Designing a minibinder against SigY

A glutamate near the C-terminus of SigY, an RNA polymerase sigma factor from Eubacteriales, sits beside a strip of helical leucines and isoleucines, giving a binder both charge and a nonpolar surface to work with. The structures here were computed, not measured, so every effect on binding is a prediction.

Target sequence: MNEDQLIKEAQNGNKSALNTLILNNYPILKGYVIKLTGNLDEASDVINDTVVKICVNINKYKPTGKFSTWIIAIATNVYRDSLKKRKRFVSIEGYDEASPTLIEDEVLTKMNYEEVMHILKELPYEKRTVFILKHYYNYKYEEIATILNCPIGTVRSRLHNCIKDILKKLEGGK

Starting binder: MDEEVKKFLKEFKKASASNRREVQNKYFNKLSLDKQEKAVDILLKFKSESGYSSITDEEIDELA

Structure prediction before any mutation:
């Protein structure tokens, strides 16, 4: 059953089709959220909340683009909202505290990006999200603007500023 | 063909950290946004793997 058929079945109440649809897209969702959060425990919470929102909102999905793009947009919104809650309650602790060191299979396969993840963690949310979507997921500027619900000119300026910030961090390395 | 990107990358890896600001001004800032993106993506790849000094000119020519 192809993805379009799974979507139609899930919208018609077929829970098995919905579960298959989520499972097929889970690697993309997980990879994105891990890059976005930089923390496996936080990533797990964002992923779980995103899956719930997919289930609740599947009837609202319109197949005007890739289903994965819709999932990525939901995950981005979930993460953004979690940052707002953190700022309200524990803004002084900051985002830069050390993560738990427990290693999972997925972490080992992604160690190539460890240094890059550190650089991205230092960026504000707006720059970090644009860079991840553009460079790791190859979304066009128009698609990024839709995912982030902002003007395309904002996407271009955030990416330009992000590139400069990253290069500044890279100039000191060996 | 991204000869401008190749030139920047080769100069960047040769430069010491103190000279990289000058390399950026001379070669990077004049690149279009798309070329700047490609250059930074390649630098991030080598930063995450082995560092800039390990990049060969042949690897740059293949990636750029």
């Amino acid at each position: 059953m192809n993805e379009d058929q799974l979507i139609k079945e899930a919208q018609n109440g077929n829970k098995s089709a919905l579960n298959t649809l989520i499972l097929n897209n889970y690697p993309i969702l997980k990879g994105y959220v891990i890059k976005l959060t930089g923390n496996l425990d936080e990533a797990s919470d964002v992923i779980n909340d995103t899956v719930v929102k997919i289930c609740v909102n599947i009837n609202k999905y319109k197949p005007t683009g890739k289903f994965s793009t819709w999932i990525i947009a939901i995950a981005t919104n979930v993460y953004r909202d979690s940052l707002k809650k953190r700022k309200r309650f524990v803004s002084i602790e900051g985002y830069d505290e050390a993560s738990p060191t427990l290693i999972e299979d997925e972490v080992l396969t992604k160690m190539n990006y460890e240094e890059v993840m550190h650089i991205l963690k230092e960026l504000p949310y707006e720059k970090r999200t644009v860079f991840i979507l553009k460079h790791y997921y190859n979304y066009k500027y128009e698609e990024i603007a839709t995912i982030l619900n902002c003007p395309i000119g904002t996407v271009r300026s955030r990416l330009h500023n992000c590139i400069k910030d990253i290069l500044k961090k890279l100039e000191g390395g060996k | 063909m991204d000869e401008e990107v190749k030139k920047f990358l080769k100069e960047f890896k040769k430069a010491s950290a103190s000279n990289r600001r000058e390399v950026q001004n001379k070669y990077f800032n004049k690149l279009s946004l798309d070329k700047q993106e490609k250059a930074v993506d390649i630098l991030l790849k080598f930063k995450s793997e082995s560092g800039y000094s390990s990049i060969t000119d042949e690897e740059i020519d293949e990636l750029a």

In the starting model, that glutamate, Glu171, met Arg20, Arg21 and Gln24 from the binder's second helix. The binder's Phe8, Phe12, Phe28, Val40, Leu43 and Leu44 covered the strip formed by the target's Ile163, Ile166, Leu167 and Leu170.

Each variant was built on the incumbent, the best design so far, and compared with it. Residues numbered above 100 are the target's, and the rest are the binder's unless stated otherwise.

1. Gln24Arg + Lys47Arg ranked far better and became the incumbent. In helix 2, Gln24 had hydrogen-bonded to Glu171; arginine made a salt bridge there and still lay against Leu167, though close to the like charge of Lys168. In the loop after helix 3, Lys47 had only rested against Glu115 and Leu170, whereas arginine formed a salt bridge with Glu115. Pairing the target's acids probably helped, but neither mutation can be credited alone.

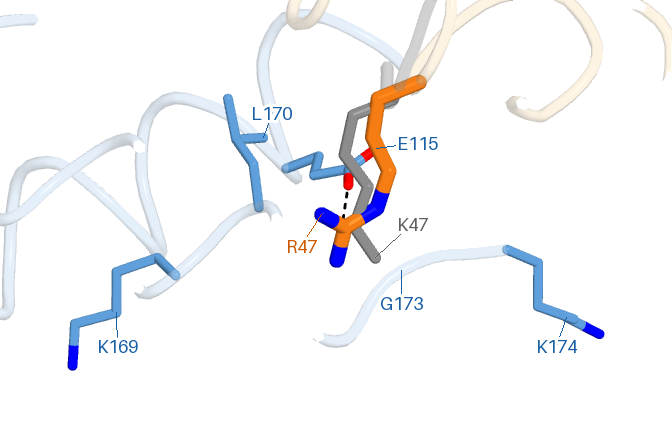
Lys47Arg near Glu115 and Leu170, with the old side chain in gray, the new one in orange and target residues in blue. These views use one predicted model apiece and draw its polar contacts as dashes; the text goes by what most predictions agree on, which may be fewer bonds.

2. Arg20Gln + Arg47Asn was computed to be strongly unfavorable. Arg20, in helix 2, had hydrogen-bonded to the backbone of Glu171 and Gly173, while glutamine bonded to Gly172 instead. Asn47 reduced the Glu115 salt bridge to a hydrogen bond, and Tyr52 lost hold of Lys174. Shorter, neutral side chains seemed poor substitutes at this acidic end of the site.

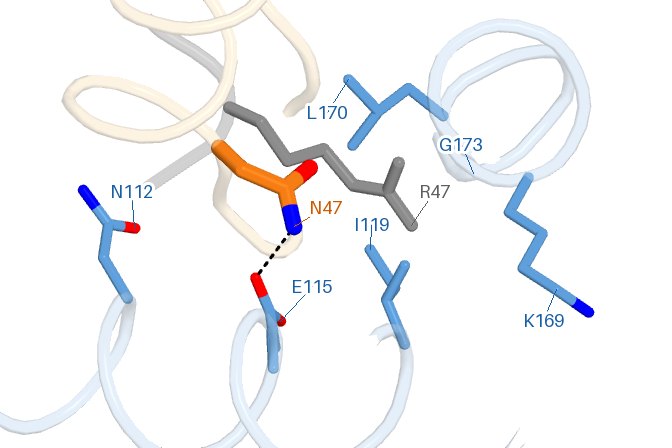
Arg47Asn beside the target's Asn112, Glu115 and Leu170.

3. Glu49Pro ranked better and was carried forward. The loop glutamate had no steady partner, but proline settled against Met111 and Glu115. Leu44 gained contacts with Asn112 and Val116, although Glu37 lost its salt bridge to Lys134. Proline may have stiffened the loop while removing a negative charge near Glu115.

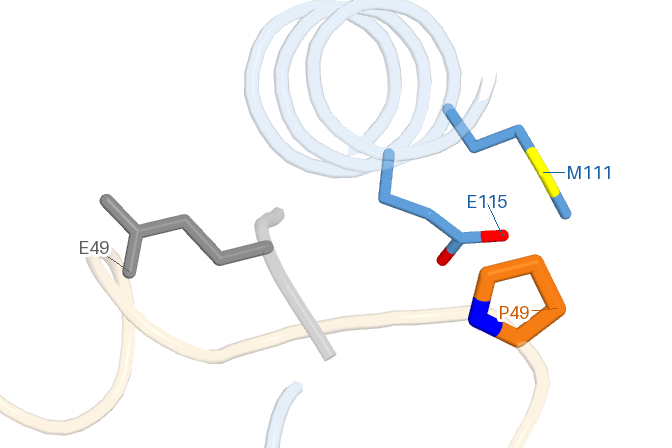
Glu49Pro with the target's Met111 and Glu115, the old binder overlaid on the new pose.

4. Phe12His + Phe46Thr was expected to reduce affinity sharply. From helix 1, Phe12 had spanned Leu167, Leu170 and Glu171. Histidine hydrogen-bonded to Glu171 but left both leucines. Position 46, in helix 3, only grazed Asn112 with either side chain, so lost nonpolar cover is the likelier cause, though not an isolated one.

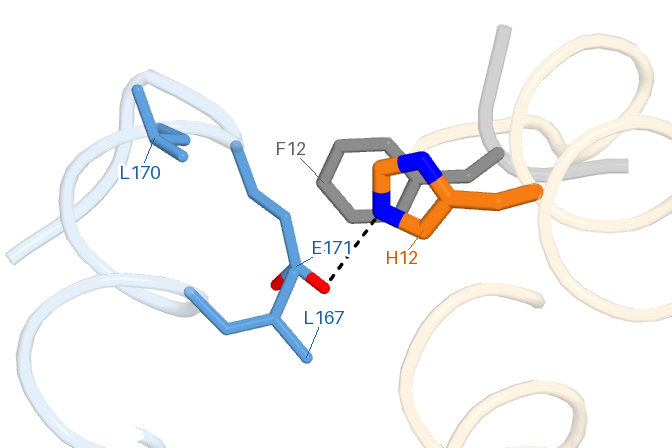
Phe12His against the target's Leu167, Leu170 and Glu171.

5. Arg47Glu ranked worse. In the incumbent, Arg47 paired with Glu115 and hydrogen-bonded to the backbone of Leu170 and Gly172. Glutamate kept the contact with Leu170 but gave up those bonds and set a negative charge beside Glu115. This single mutation supports a preference for a positive hydrogen-bond donor here.

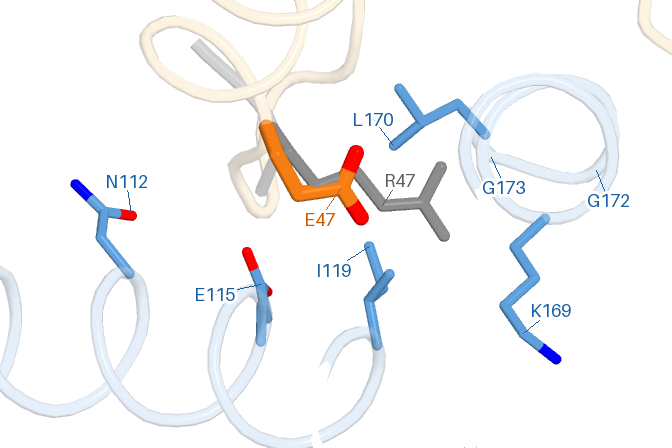
Arg47Glu among the target's Glu115, Leu170 and Gly172.

6. Arg24Tyr + Val40Ile ranked far worse. The binder could not be placed reliably, leaving no new contacts to interpret. Tyrosine cannot reproduce the salt bridge from Arg24 to Glu171, and isoleucine may have crowded the spot where Val40, in helix 3, fitted against Ile163, Ile166 and Leu167.

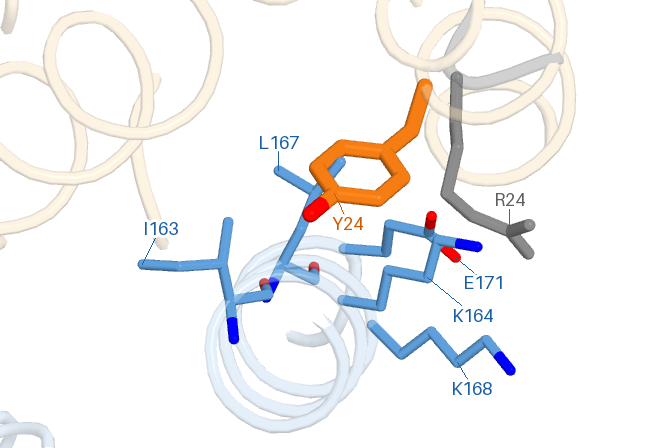
Arg24Tyr near the target's Leu167, Lys168 and Glu171, the variant overlaid on the earlier pose.

7. Arg21Gly left the ranking about the same, and the incumbent stayed. Arg21 had formed a salt bridge with Glu171 in the starting design, but by now it only brushed that residue, as did glycine. With Arg24 paired to the glutamate, this helix 2 side chain appeared dispensable.

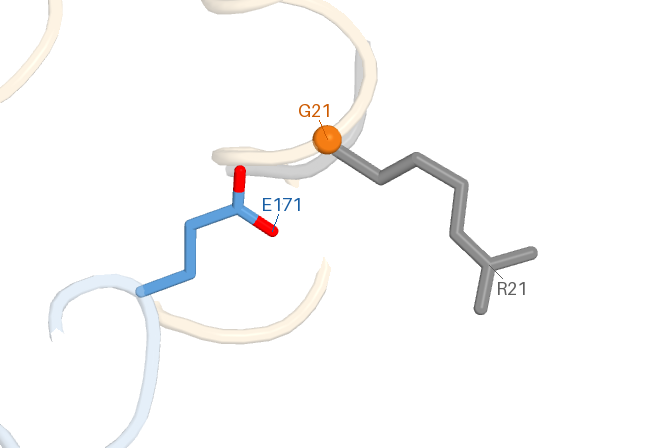
Arg21Gly next to the target's Glu171.

8. Arg24Leu + Ser50Asp was computed to be highly unfavorable. The binder shifted, and Leu24 landed on the target's Leu23, Tyr26 and Pro27, while the loop's Asp50 grazed the target's Asn2 rather than Lys174. Phe8 and Phe12 both came off Leu167. The salt bridge at position 24 may have helped fix the pose, although the added acid could share the blame.

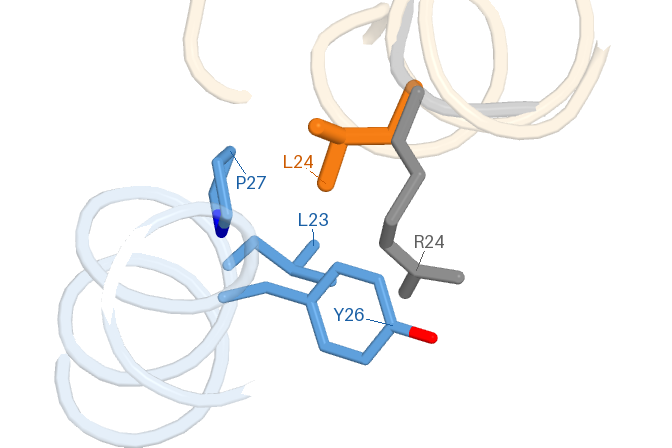
Arg24Leu with the target's Leu23, Tyr26 and Pro27, the old binder overlaid on the new pose.

9. With Val40Met + Phe46Thr, the design ranked far worse. Methionine reached toward Phe131 and His135 and lost valine's contact with Leu167, while Thr46 found no steady partner. The pose moved, breaking Arg20's bonds to the target backbone. A longer side chain may not fit at position 40, but Phe46Thr also appeared in variant 4 and could carry its own cost.

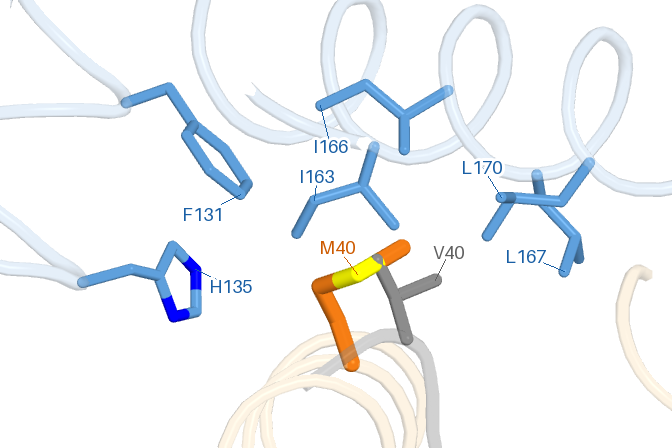
Val40Met amid the target's Phe131, His135, Ile163, Ile166 and Leu167.

10. Arg47Asn + Ser48Asn was expected to reduce affinity. Asn47 still touched Leu170 but made none of arginine's polar contacts, and Pro49 came away from Glu115. The neighboring Asn48, like serine, only skimmed the target. As in variant 2, asparagine probably lacked the reach and charge that position 47 needed.

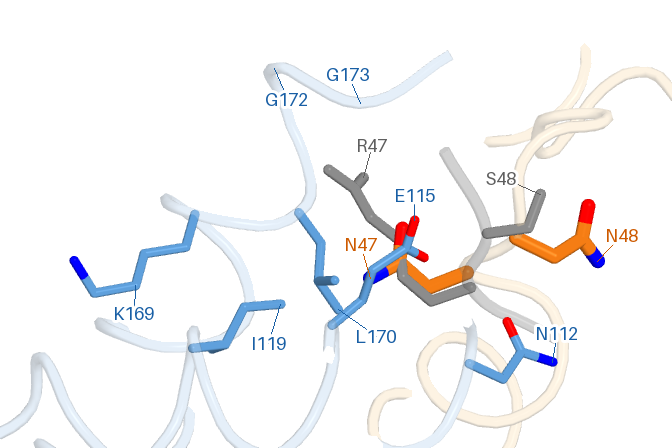
Arg47Asn + Ser48Asn near the target's Asn112, Glu115 and Leu170.

11. Phe12Glu + Leu44Gln ranked far worse, and no dependable binding arrangement emerged. Phe12 had covered Leu167 and Leu170, while Leu44, in helix 3, had nestled among Val116, Phe131, Ile166 and Leu170. Polar groups are costly to bury against such surfaces, and Glu12 might also have repelled Glu171.

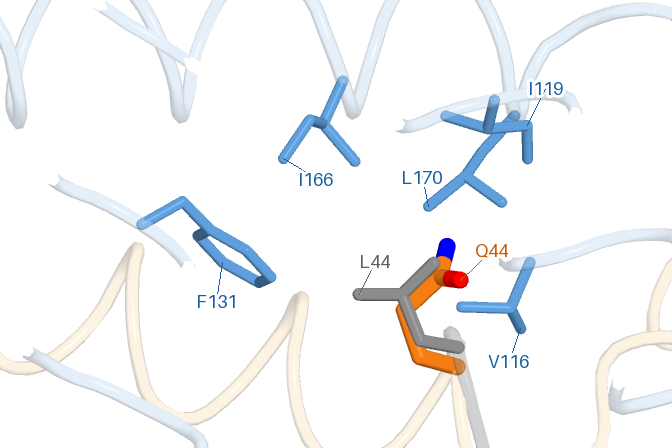
Leu44Gln among the target's Val116, Phe131, Ile166 and Leu170, the variant overlaid on the earlier pose.

12. Ser50Gly + Ser53Glu was computed to be unfavorable. Ser50 had only a faint contact with Lys174, which glycine lost, and position 53 had no steady partner before or after. The contacts do not explain the result, though a more flexible loop is one possibility.

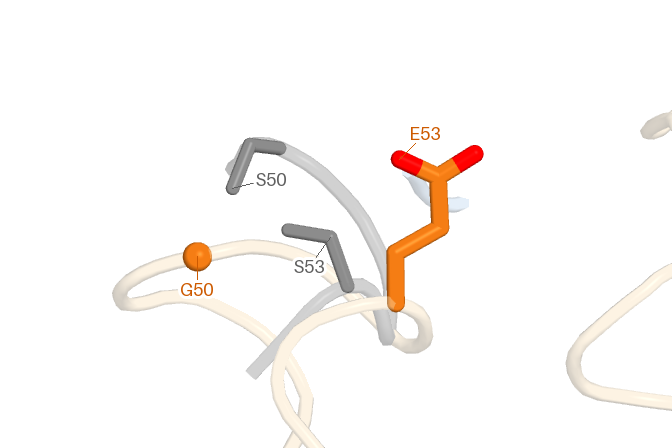
Ser50Gly + Ser53Glu with the old binder overlaid on the new pose and no target residue close enough to draw.

13. For Ser50Glu + Gly51Asp, the expectation was a large drop in affinity. Both original loop residues had grazed Lys174, and neither acid kept a steady contact. Elsewhere, Arg47 lost its salt bridge to Glu115 and Arg20 its bond to Lys174. The added charge or the loss of a flexible glycine may have reshaped the loop at the expense of those interactions.

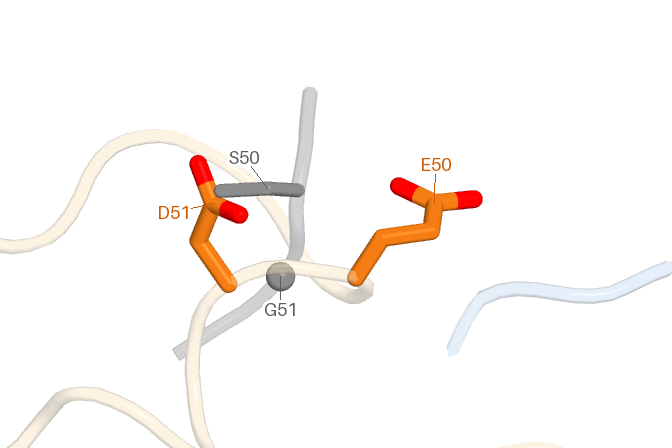
Ser50Glu + Gly51Asp with the old binder overlaid on the new pose and no target residue within drawing range.

14. Tyr52Phe ranked worse. The ring of this loop residue stayed against Leu170, but without the hydroxyl, the hydrogen bond to that leucine's backbone disappeared. Leu44, Lys45 and Arg47 also lost their backbone bonds to Asn112, and a new backbone bond from Phe52 to Lys174 did not compensate. The hydroxyl seemed to help hold the loop in place.

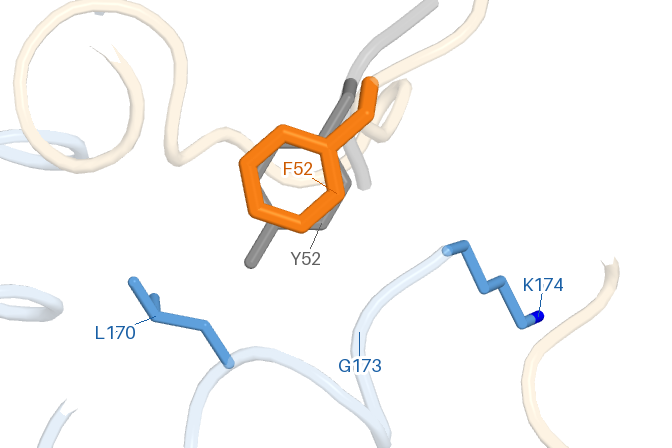
Tyr52Phe beside the target's Leu170, Gly173 and Lys174.

15. Arg47Lys + Pro49Gln was computed to be unfavorable. Lysine preserved the Glu115 salt bridge but not arginine's bonds to the backbone of Leu170 and Gly172. Gln49 exchanged proline's contacts with Met111 and Glu115 for a backbone bond to Asn112. Arginine's branched tip may offer more than charge, although losing the proline could equally explain the decline.

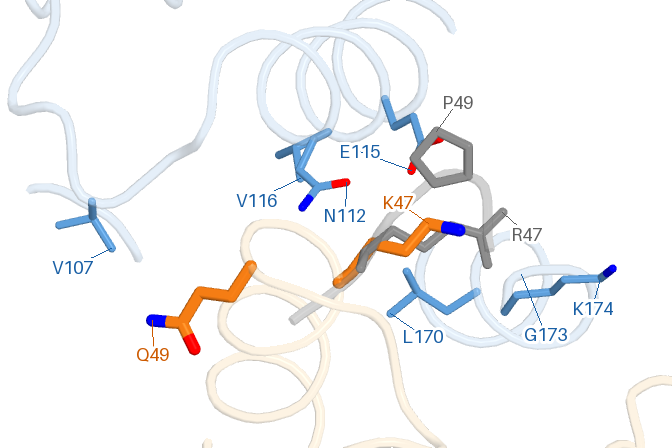
Arg47Lys + Pro49Gln near the target's Asn112, Glu115 and Leu170.

16. Arg21Lys made little difference to the ranking and was not kept. Lysine, like arginine, made only glancing contact with Glu171. Together with the glycine in variant 7, this suggested a tolerant position at the edge of the interface.

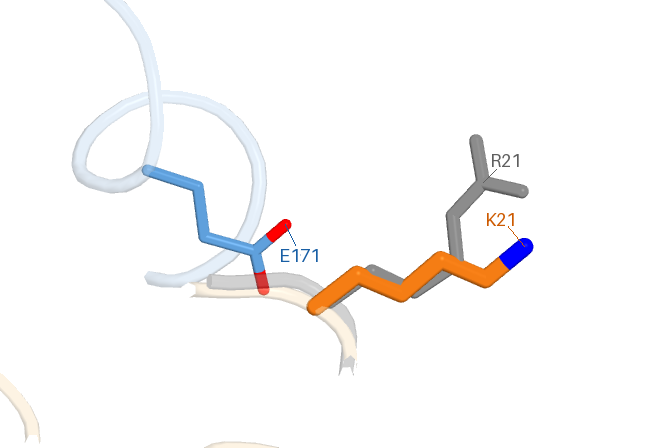
Arg21Lys alongside the target's Glu171.

17. Val40Gly + Pro49His ranked far worse, with the binder's placement left uncertain. Glycine removed the side chain that had filled the space by Ile163, Ile166 and Leu167, and it tends to destabilize helices. Histidine took away proline's restraint on the loop. Either could have contributed.

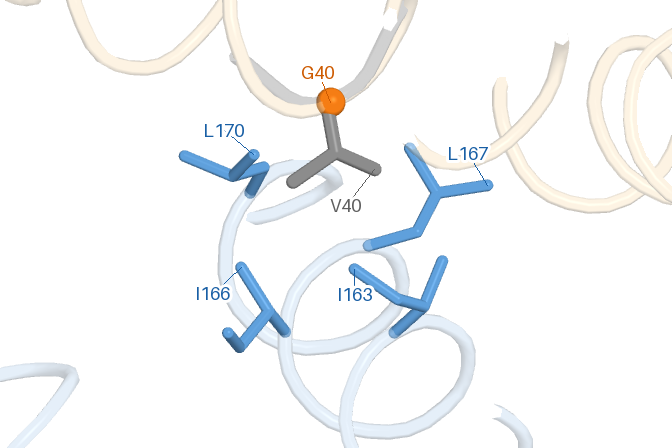
Val40Gly by the target's Ile163, Ile166, Leu167 and Leu170, the variant overlaid on the earlier pose.

18. Leu33Glu + Asp41Leu was expected to enhance affinity and became the incumbent. Both positions lie in helix 3. Glu33 rested against His160 as leucine had. Asp41 had lacked a steady partner, whereas Leu41 lay against Phe131 and His135, and Glu37 moved its hydrogen bond from Tyr141 to His135. Extending nonpolar cover onto those rings is the plausible gain, though the mutations were not tested separately.

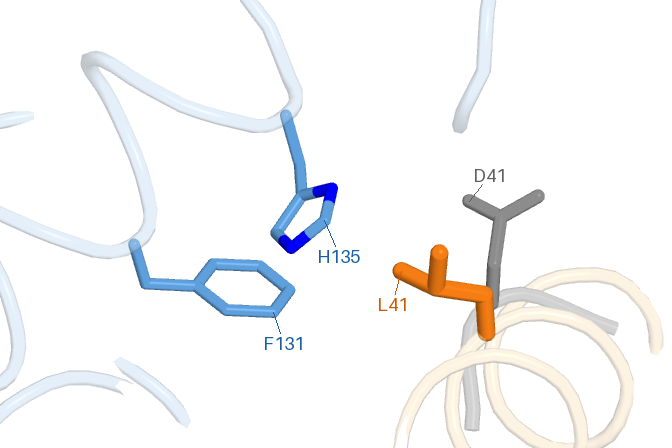
Asp41Leu against the target's Phe131 and His135.

The best design overall was variant 18, which carried Gln24Arg + Leu33Glu + Asp41Leu + Lys47Arg + Glu49Pro. It ranked far better than the start, and its interface was predicted with confidence.

Final binder: MDEEVKKFLKEFKKASASNRREVRNKYFNKLSEDKQEKAVLILLKFRSPSGYSSITDEEIDELA

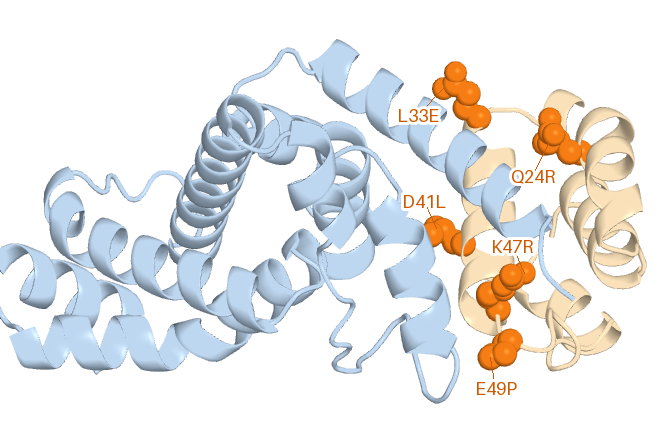
The final complex, with the target in pale blue, the binder in pale orange and side chains that differ from the start as orange spheres.

Against SigY, the predictions favor a nonpolar center with polar anchors around it. The binder's Phe8, Phe12, Phe28, Val40, Leu43 and Leu44 covered the target's strip from Ile163 to Leu170, and Leu41 extended that cover to Phe131 and His135. Position 40 appeared to suit a compact valine, since larger and smaller replacements fared badly, though always alongside another mutation.

At the edges, the models favor arginine at 24 for Glu171, at 47 for Glu115 and the nearby backbone, and at 20 for the backbone of the target's tail. In the loop, they favor proline at 49 and tyrosine, with its hydroxyl, at 52. Position 21 was free to vary. The predictions argue against polar residues at 12 and 44, neutral replacements for the anchoring arginines, and acids in the loop, especially facing Glu115.